A histidine near the end of a helix is the most distinctive residue of this site, because both chains of the starting antibody Fv meet on it. The target is an H15 domain-containing protein from carrot (Daucus carota subsp. sativus).

Target sequence: MVLMMNAQPSNYKEPSRPSYEEMICQAISSLNNKNGSSSTAIAKFIQKHYGRLPNNSRKKLLGRLKKLVASNKLVRVKNSFKLPP

Starting Fv: VH: QVQLQQSGPRLVRPSQTLSLTCAISGDSISSNDDAFSWIRQSPSRGLEWLGRTFPLSPEDNEYAVSVKSRITVNPDTSRNQFTLQLNSVTPEDTALYYCARTVYAGGGGILRYWGQGTLVTVSS VL: QSALTQPASVSGSPGQSITISCTGTSSDIGRYNFVTWYQQHPDKAPKVLLYYVSRRPSGVSSRFSGSKSGNTASLTISGLQAEDQADYHCSSAASDASWVFGGGTKLTVL

Backbone model:
């Protein structure tokens, strides 16, 4: 989360964290695990490349993974997640 | 508006320690998970990242392999600044030194805010 | 390999389009979409031009666009203007938790 938008001009905006869907998909693609990526591996990737997330970020991540599987945007295989073919 | 103001000597003798300070205004150095980096630039090597500190997680500080044995980057949250210490300098350390705030929210670490630069000459 | 390869110089005339390449490996550009381009005018610090391959911060002209294919990222400047004369630097995340710069490209507008 950006903690503060300073006294920047009105047309100036800080880079913002993308959606969980985007971060998850980037993580799975970059981890490139043929057996899919675990929620733990995805969480670690996000923390490393998008910065530390708020305290309940793991719960939000798990909830988002479940929604993405339910909407057929991800495929769950046991405890791992893959992008659809 | 976030601003980074550099200070430190412009001439350092070989074998001495190069020390630079970067003061941040417009935001707290510890207000989020951003990192704070030192970068140098020379005609022969271009831009070269030297190291970074994570003020909220200093155990995660990281340094470039080329300088790892000689470098320390430390936050000073009480003064809202961070420092570079580069030991045992040689003339090859002559460069324009920049501090920068690294923003991770956009992905991968973005050097979003830069100091004004300090040209440091290492010479007898 | 920590360095990304950029052409040393590129030139173009006002109104033209030019492309600056940034070639890495499967351990950096080929693995991550974390490519950043910086513009640097003489005696100034670099400023972010594009991030995440192709995203523009507010205040950056839509004449600047970015892409990548395989291990190569590209910055394209359309409608070239005199003020675009500057050095351009690419950077990418790398698999060892650090990130690397390219050698820089001097763009001359003739």
């Amino acid at each position: 989360m950006v903690l503060m938008m300073n006294a920047q001009p009105s047309n100036y905006k800080e880079p913002s964290r993308p959606s969980y869907e985007e971060m998850i998909c980037q993580a799975i693609s970059s981890l490139n695990n043929k057996n899919g990526s675990s929620s733990t591996a995805i969480a670690k990737f996000i923390q490393k490349h998008y910065g530390r997330l708020p305290n309940n970020s793991r719960k939000k991540l798990l909830g988002r993974l479940k929604k993405l599987v339910a909407s057929n945007k991800l495929v769950r295989v046991k405890n791992s997640f893959k992008l659809p073919p | 508006q976030v601003q980074l103001q550099q200070s430190g000597p412009r001439l350092v003798r070989p074998s001495q320690t190069l020390s630079l300070t970067c003061a941040i205004s417009g935001d707290s150095i510890s207000s989020n998970d951003d990192a704070f980096s030192w970068i140098r630039q020379s005609p022969s090597r271009g831009l070269e990242w030297l190291g970074r500190t994570f003020p909220l997680s200093p155990e995660d500080n990281e340094y470039a392999v080329s300088v790892k044995s000689r470098i320390t980057v430390n936050p000073d949250t009480s003064r809202n600044q961070f420092t570079l210490q580069l030991n045992s300098v040689t003339p090859e350390d002559t460069a324009l030194y920049y501090c920068a705030r690294t923003v991770y929210a956009g992905g991968g670490g973005i050097l979003r805010y830069w100091g004004q630069g300090t040209l440091v000459t290492v010479s007898s | 390999q920590s360095a990304l390869t950029q052409p040393a110089s590129v030139s173009g005339s006002p109104g033209q389009s030019i492309t600056i390449s940034c070639t890495g490996t499967s351990s950096d550009i080929g693995r991550y979409n974390f490519v950043t381009w910086y513009q640097q005018h003489p005696d100034k610090a670099p400023k972010v031009l594009l991030y995440y391959v192709s995203r523009r911060p507010s205040g950056v002209s839509s004449r600047f666009s970015g892409s990548k294919s395989g291990n190569t990222a590209s910055l394209t400047i359309s409608g070239l203007q005199a003020e675009d004369q500057a050095d351009y630097h690419c950077s990418s995340a790398a698999s060892d938790a650090s990130w690397v710069f390219g050698g820089g490209t001097k763009l001359t507008v003739l």

Every structure and change in binding described here is a prediction, and none is a measurement. Binder residues are marked HC (heavy chain) or LC (light chain) and numbered sequentially along each chain, without an antibody numbering scheme. Each step is compared with the template, meaning the best design so far.

In the starting model, LC Tyr32 and Phe34 lie against a helical face that includes target Phe45 and His49, while HC Gly108 makes a backbone hydrogen bond with that histidine. CDR-H3 and CDR-L2 also reach an extended loop carrying target Tyr12, Glu14 and Pro15.

The first step, HC D33L, performs on a par with the template in silico and is not kept. The CDR-H1 aspartate rests against target Arg52 and hydrogen bonds to its backbone. Leucine keeps the packing but cannot make the bond, and elsewhere LC Ser58 loses touch with target Tyr12. Neither lost contact appears to count for much.

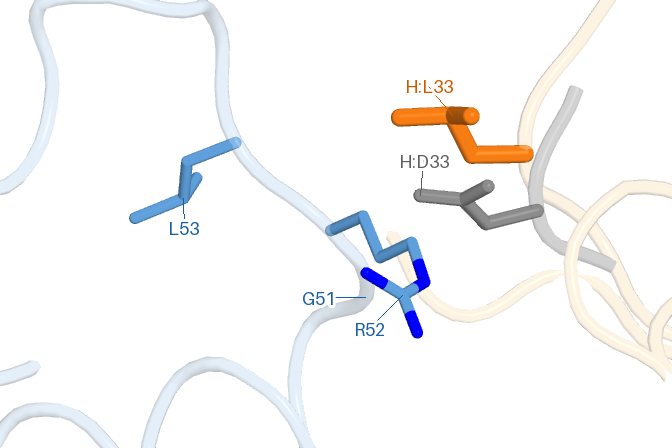
HC D33L beside target Gly51, Arg52 and Leu53, with the old side chain in gray, the new one in orange and the target residues in blue. Dashes in these pictures mark polar contacts in a single prediction; the text counts only contacts that most of the models share.

HC G106N underperforms in silico. This CDR-H3 glycine only grazes target Pro15 and Ser16, and the asparagine variant has no reliable pose to inspect. Glycine fits tight spaces and allows unusual backbone angles, so the loop may need one of those properties here.

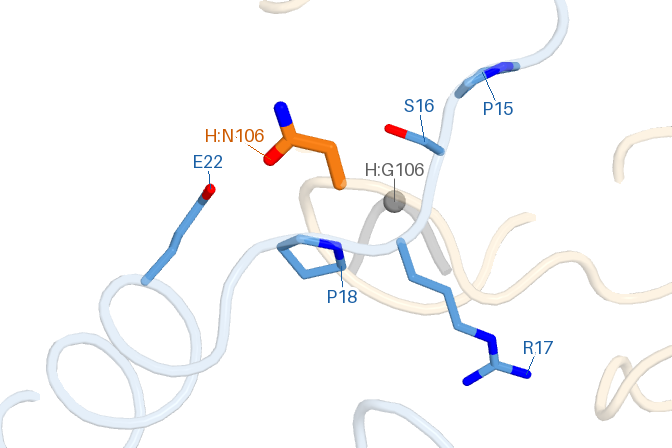
HC G106N with target Pro15, Ser16, Arg17, Pro18 and Glu22.

The CDR-L2 pair LC Y52N+S58H also underperforms the template in silico. LC Tyr52 hydrogen bonds to target Gln26 and leans on Tyr50, while LC Ser58 sits against target Tyr12 and Lys13. The variant cannot be placed with confidence. Losing the aromatic ring or crowding the serine's spot could each be responsible, and this step does not separate them.

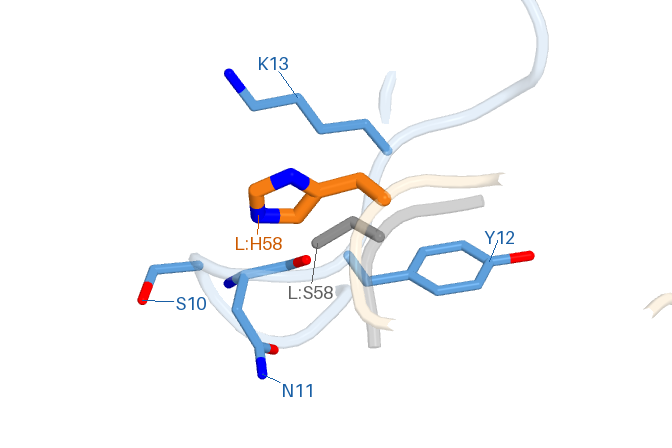
LC S58H, overlaid on the template's pose, near target Ser10, Asn11, Tyr12 and Lys13.

With HC G107D + LC Y51D, the design underperforms by a wide margin in silico. HC Gly107 in CDR-H3 lightly brushes target His49 and Tyr50, and the framework residue LC Tyr51 covers target Pro15. No dependable complex emerges. Charged groups are costly to bury, and aspartate is a poor substitute for a ring against proline, so either replacement could plausibly hurt.

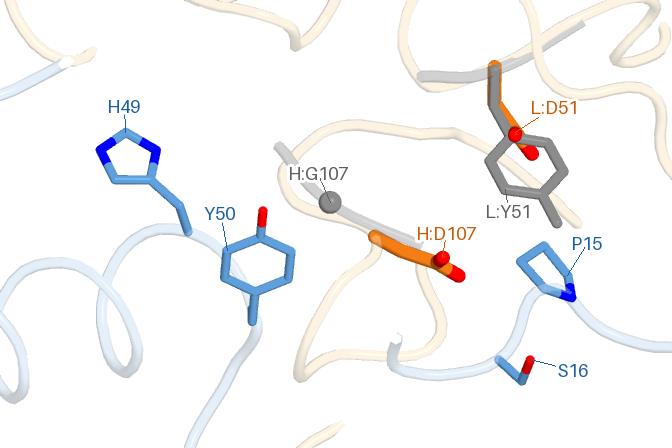
HC G107D + LC Y51D, overlaid on the template's pose, with target Pro15, Ser16, His49 and Tyr50.

HC G26T+G106N underperforms heavily in silico. HC Gly26 in CDR-H1 has no consistent contact with the target, HC Gly106 only skims it, and the variant's pose is uncertain. The drop exceeds that of HC G106N alone, which suggests that the threonine adds a cost in this combination. The contacts do not explain why.

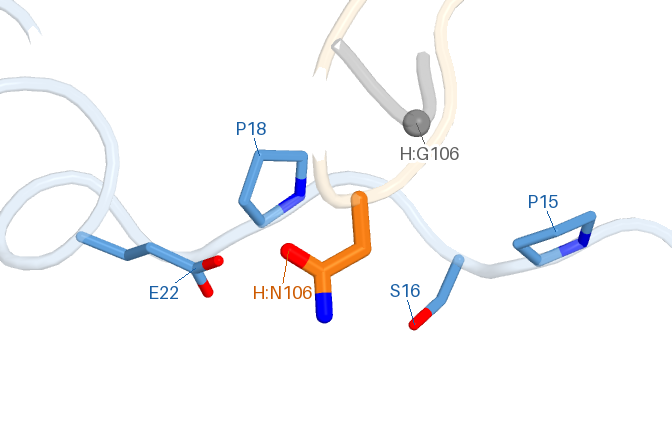
The HC G106N replacement near target Pro15, Ser16, Pro18 and Glu22.

HC V103H + LC Y52T outperforms in silico, and both replacements enter the template. In CDR-H3, the valine makes no steady contact, whereas histidine reaches target Glu14 and Pro15 and hydrogen bonds to the proline's backbone. LC Thr52 gives up the tyrosine's contacts with target Gln26 and Tyr50, and LC Asn33 loses its hydrogen bond to Gln26. The new hold on the loop may outweigh those losses, although neither replacement is tested alone.

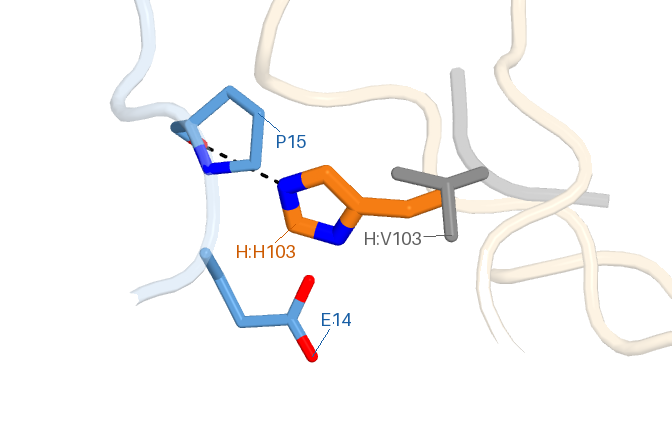
HC V103H next to target Glu14 and Pro15.

Against this new template, LC N33S underperforms sharply in silico. The CDR-L1 asparagine still packs against target Gln26, and the serine variant yields no trustworthy pose. Serine may be too short to fill that space or to support the shape of the loop.

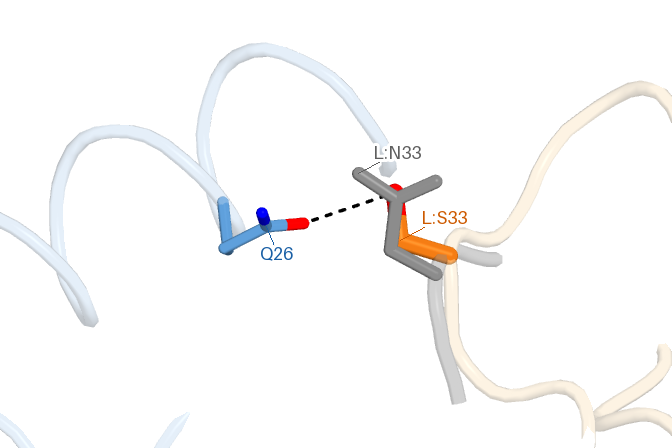
LC N33S and target Gln26.

LC P57V outperforms the template in silico and is carried forward. Proline and valine at this CDR-L2 position both lie against target Tyr12, so the contacts alone do not account for the gain. A branched hydrophobic side chain might fit the ring better, or the backbone might benefit from losing proline's constraint.

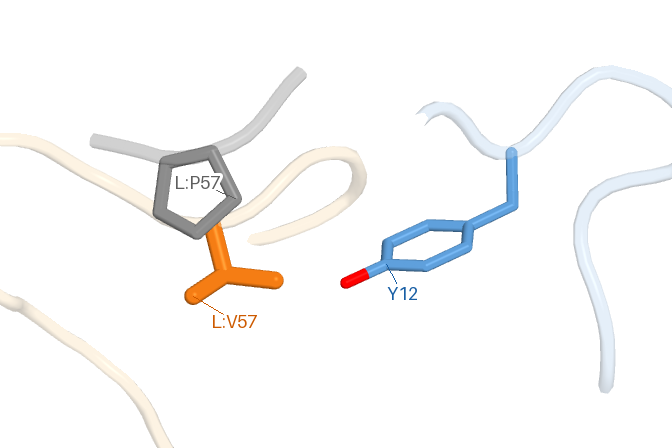
LC P57V beside target Tyr12.

The next step, LC R31Y, strongly underperforms in silico. The CDR-L1 arginine packs against target Ser30 and is tied to it by hydrogen bonds involving each residue's backbone. With tyrosine, the binding mode is unresolved. A rigid ring probably cannot reproduce arginine's flexible reach and hydrogen bond donors.

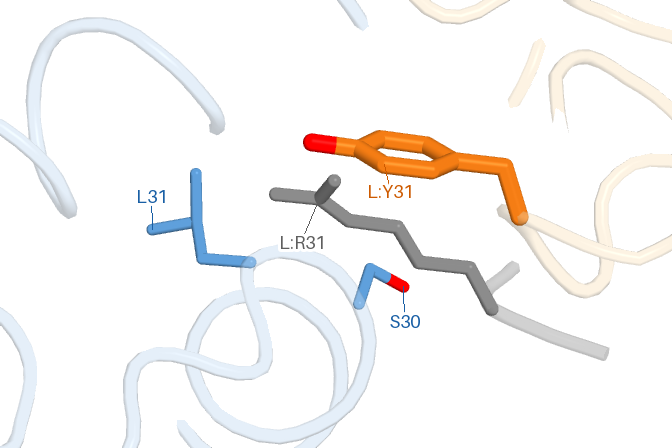
LC R31Y with target Ser30 and Leu31.

HC Y104N underperforms the template in silico. The CDR-H3 tyrosine lies across target Tyr50 and Gly51, while asparagine makes only glancing contact with those residues and His49. HC Asp33 regains a hydrogen bond to the target Arg52 backbone that the current template lacks, but this apparently does not make up for the lost aromatic surface.

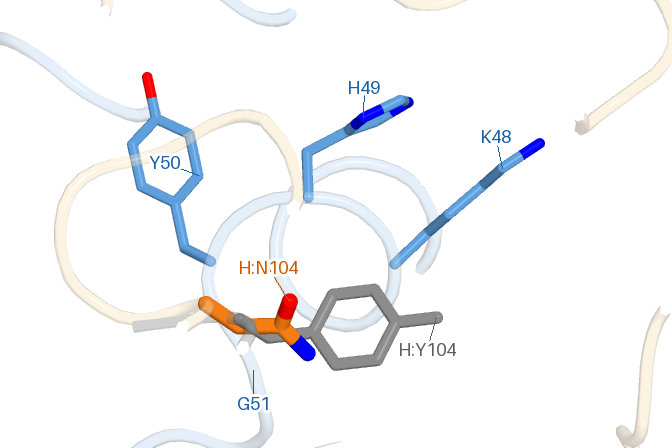
HC Y104N alongside target Lys48, His49, Tyr50 and Gly51.

In CDR-L2, LC R55L underperforms by a large margin in silico. The arginine forms a salt bridge with target Glu22, and the leucine variant has no convincing docked arrangement. Leucine cannot pair with a carboxylate, so the missing charge is the likely cause.

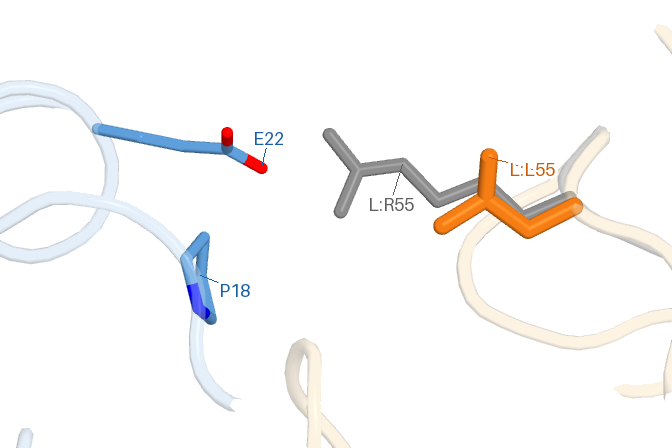
LC R55L, overlaid on the template's pose, with target Pro18 and Glu22.

HC R112D outperforms by a wide margin in silico and becomes the template. The CDR-H3 arginine packs against and hydrogen bonds to target Tyr12, and it forms a salt bridge with Glu14. Aspartate keeps both Tyr12 contacts but puts a negative charge near Glu14, which would ordinarily be unfavorable.

However, the pose shifts. HC Arg101 now supplies the salt bridge to target Glu14, and HC Tyr113 trades its hydrogen bond to Glu14 for packing against Tyr12. HC Asp34 also comes near Glu14, and LC Ser58 leaves Tyr12. The gain plausibly comes from this rearrangement as a whole, in spite of the like charges.

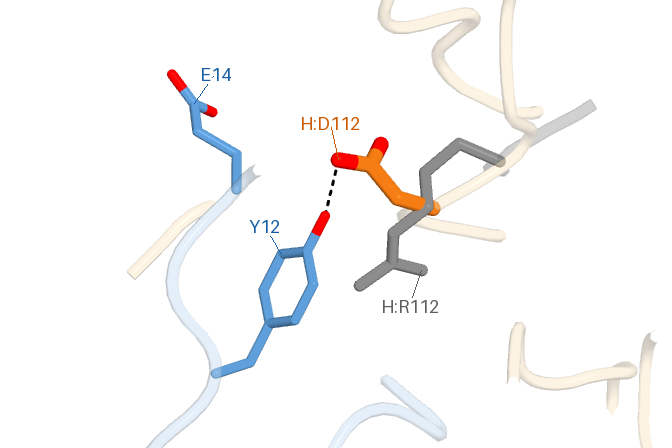
HC R112D with target Tyr12 and Glu14.

HC D33S comes out level with the template in silico, so the aspartate stays. Serine retains only a faint contact with target Arg52. Elsewhere, HC Tyr104 picks up target His49, HC Asp112 and Trp114 gain backbone hydrogen bonds to target Gln8 and Asn6 respectively, and HC Asp34 is no longer close to Glu14. These changes bring no net benefit. Together with the leucine result, this suggests that HC position 33 is tolerant.

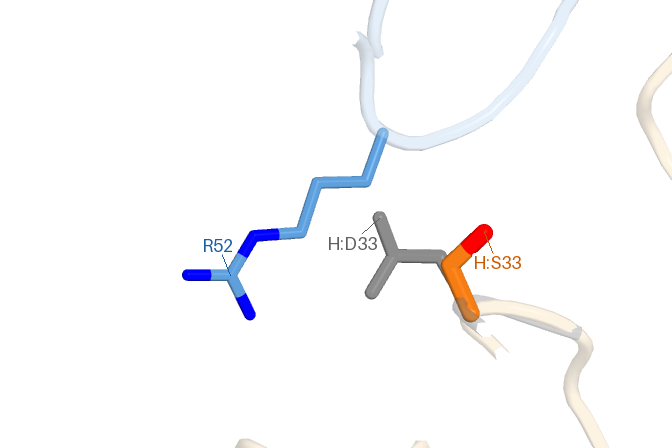
HC D33S beside target Arg52.

LC R55K roughly matches the template in silico and is not adopted. Lysine preserves the salt bridge to target Glu22. Since leucine fares so much worse, the position appears to need a positive charge more than it needs arginine specifically.

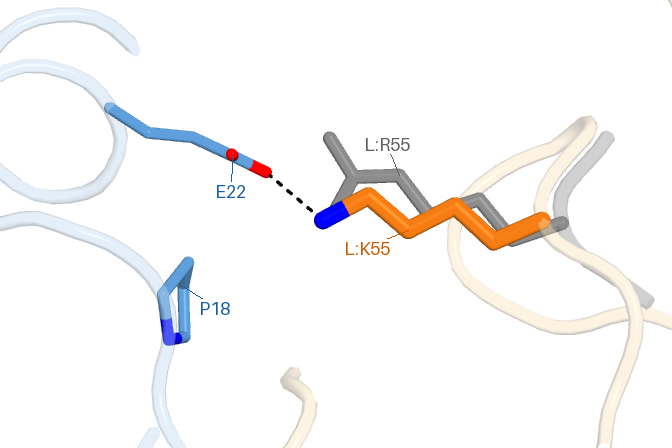
LC R55K near target Pro18 and Glu22.

HC I110V makes little difference in silico, and the template is unchanged. The shorter CDR-H3 side chain loses isoleucine's contact with target Pro15, while LC Ser58 gains a hydrogen bond to the backbone of target Asn11. Either the two effects offset each other or the isoleucine contact is minor.

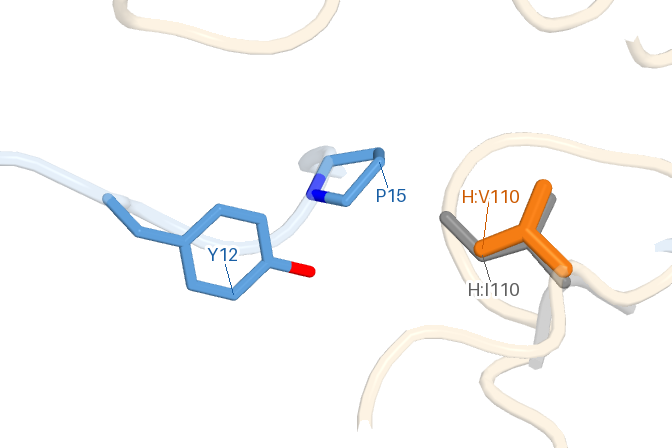
HC I110V with target Tyr12 and Pro15.

The best design overall carries HC V103H+R112D and LC Y52T+P57V. It far outperforms the starting Fv in silico, and its interface is predicted with confidence.

Final Fv: VH: QVQLQQSGPRLVRPSQTLSLTCAISGDSISSNDDAFSWIRQSPSRGLEWLGRTFPLSPEDNEYAVSVKSRITVNPDTSRNQFTLQLNSVTPEDTALYYCARTHYAGGGGILDYWGQGTLVTVSS VL: QSALTQPASVSGSPGQSITISCTGTSSDIGRYNFVTWYQQHPDKAPKVLLYTVSRRVSGVSSRFSGSKSGNTASLTISGLQAEDQADYHCSSAASDASWVFGGGTKLTVL

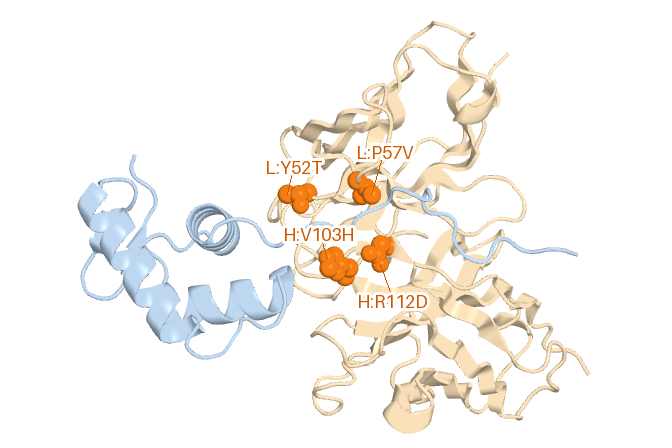
The whole final complex, with the target in pale blue, the binder in pale orange and the side chains that differ from the start as orange spheres.

The predictions favor a binder that holds both the target's extended loop and its helical face. On the loop, target Tyr12 is met by a hydrogen-bonding aspartate at HC 112, an aromatic ring at HC 113 and a small hydrophobic side chain at LC 57. Target Glu14 pairs with HC Arg101, and Pro15 is covered by LC Tyr51 and HC His103, the latter favored in combination with LC Thr52.

On the helices, the models favor arginine or lysine at LC 55 for target Glu22, asparagine at LC 33 for Gln26, arginine at LC 31 for Ser30, and tyrosine at HC 104 for Tyr50. LC Tyr32 and Phe34 cover target Phe45 and His49, although no step tests them. HC 33 and HC 110 tolerate the replacements tried.

For predicted binding, avoid removing the charge at LC 55, shrinking LC 33 or HC 104, or putting tyrosine at LC 31. Glycine is favored over asparagine at HC 106, and aspartates at HC 107 and LC 51 are strongly disfavored as a pair. Judge charges near target Glu14 in the context of the whole pose, because another binder residue may take over the salt bridge.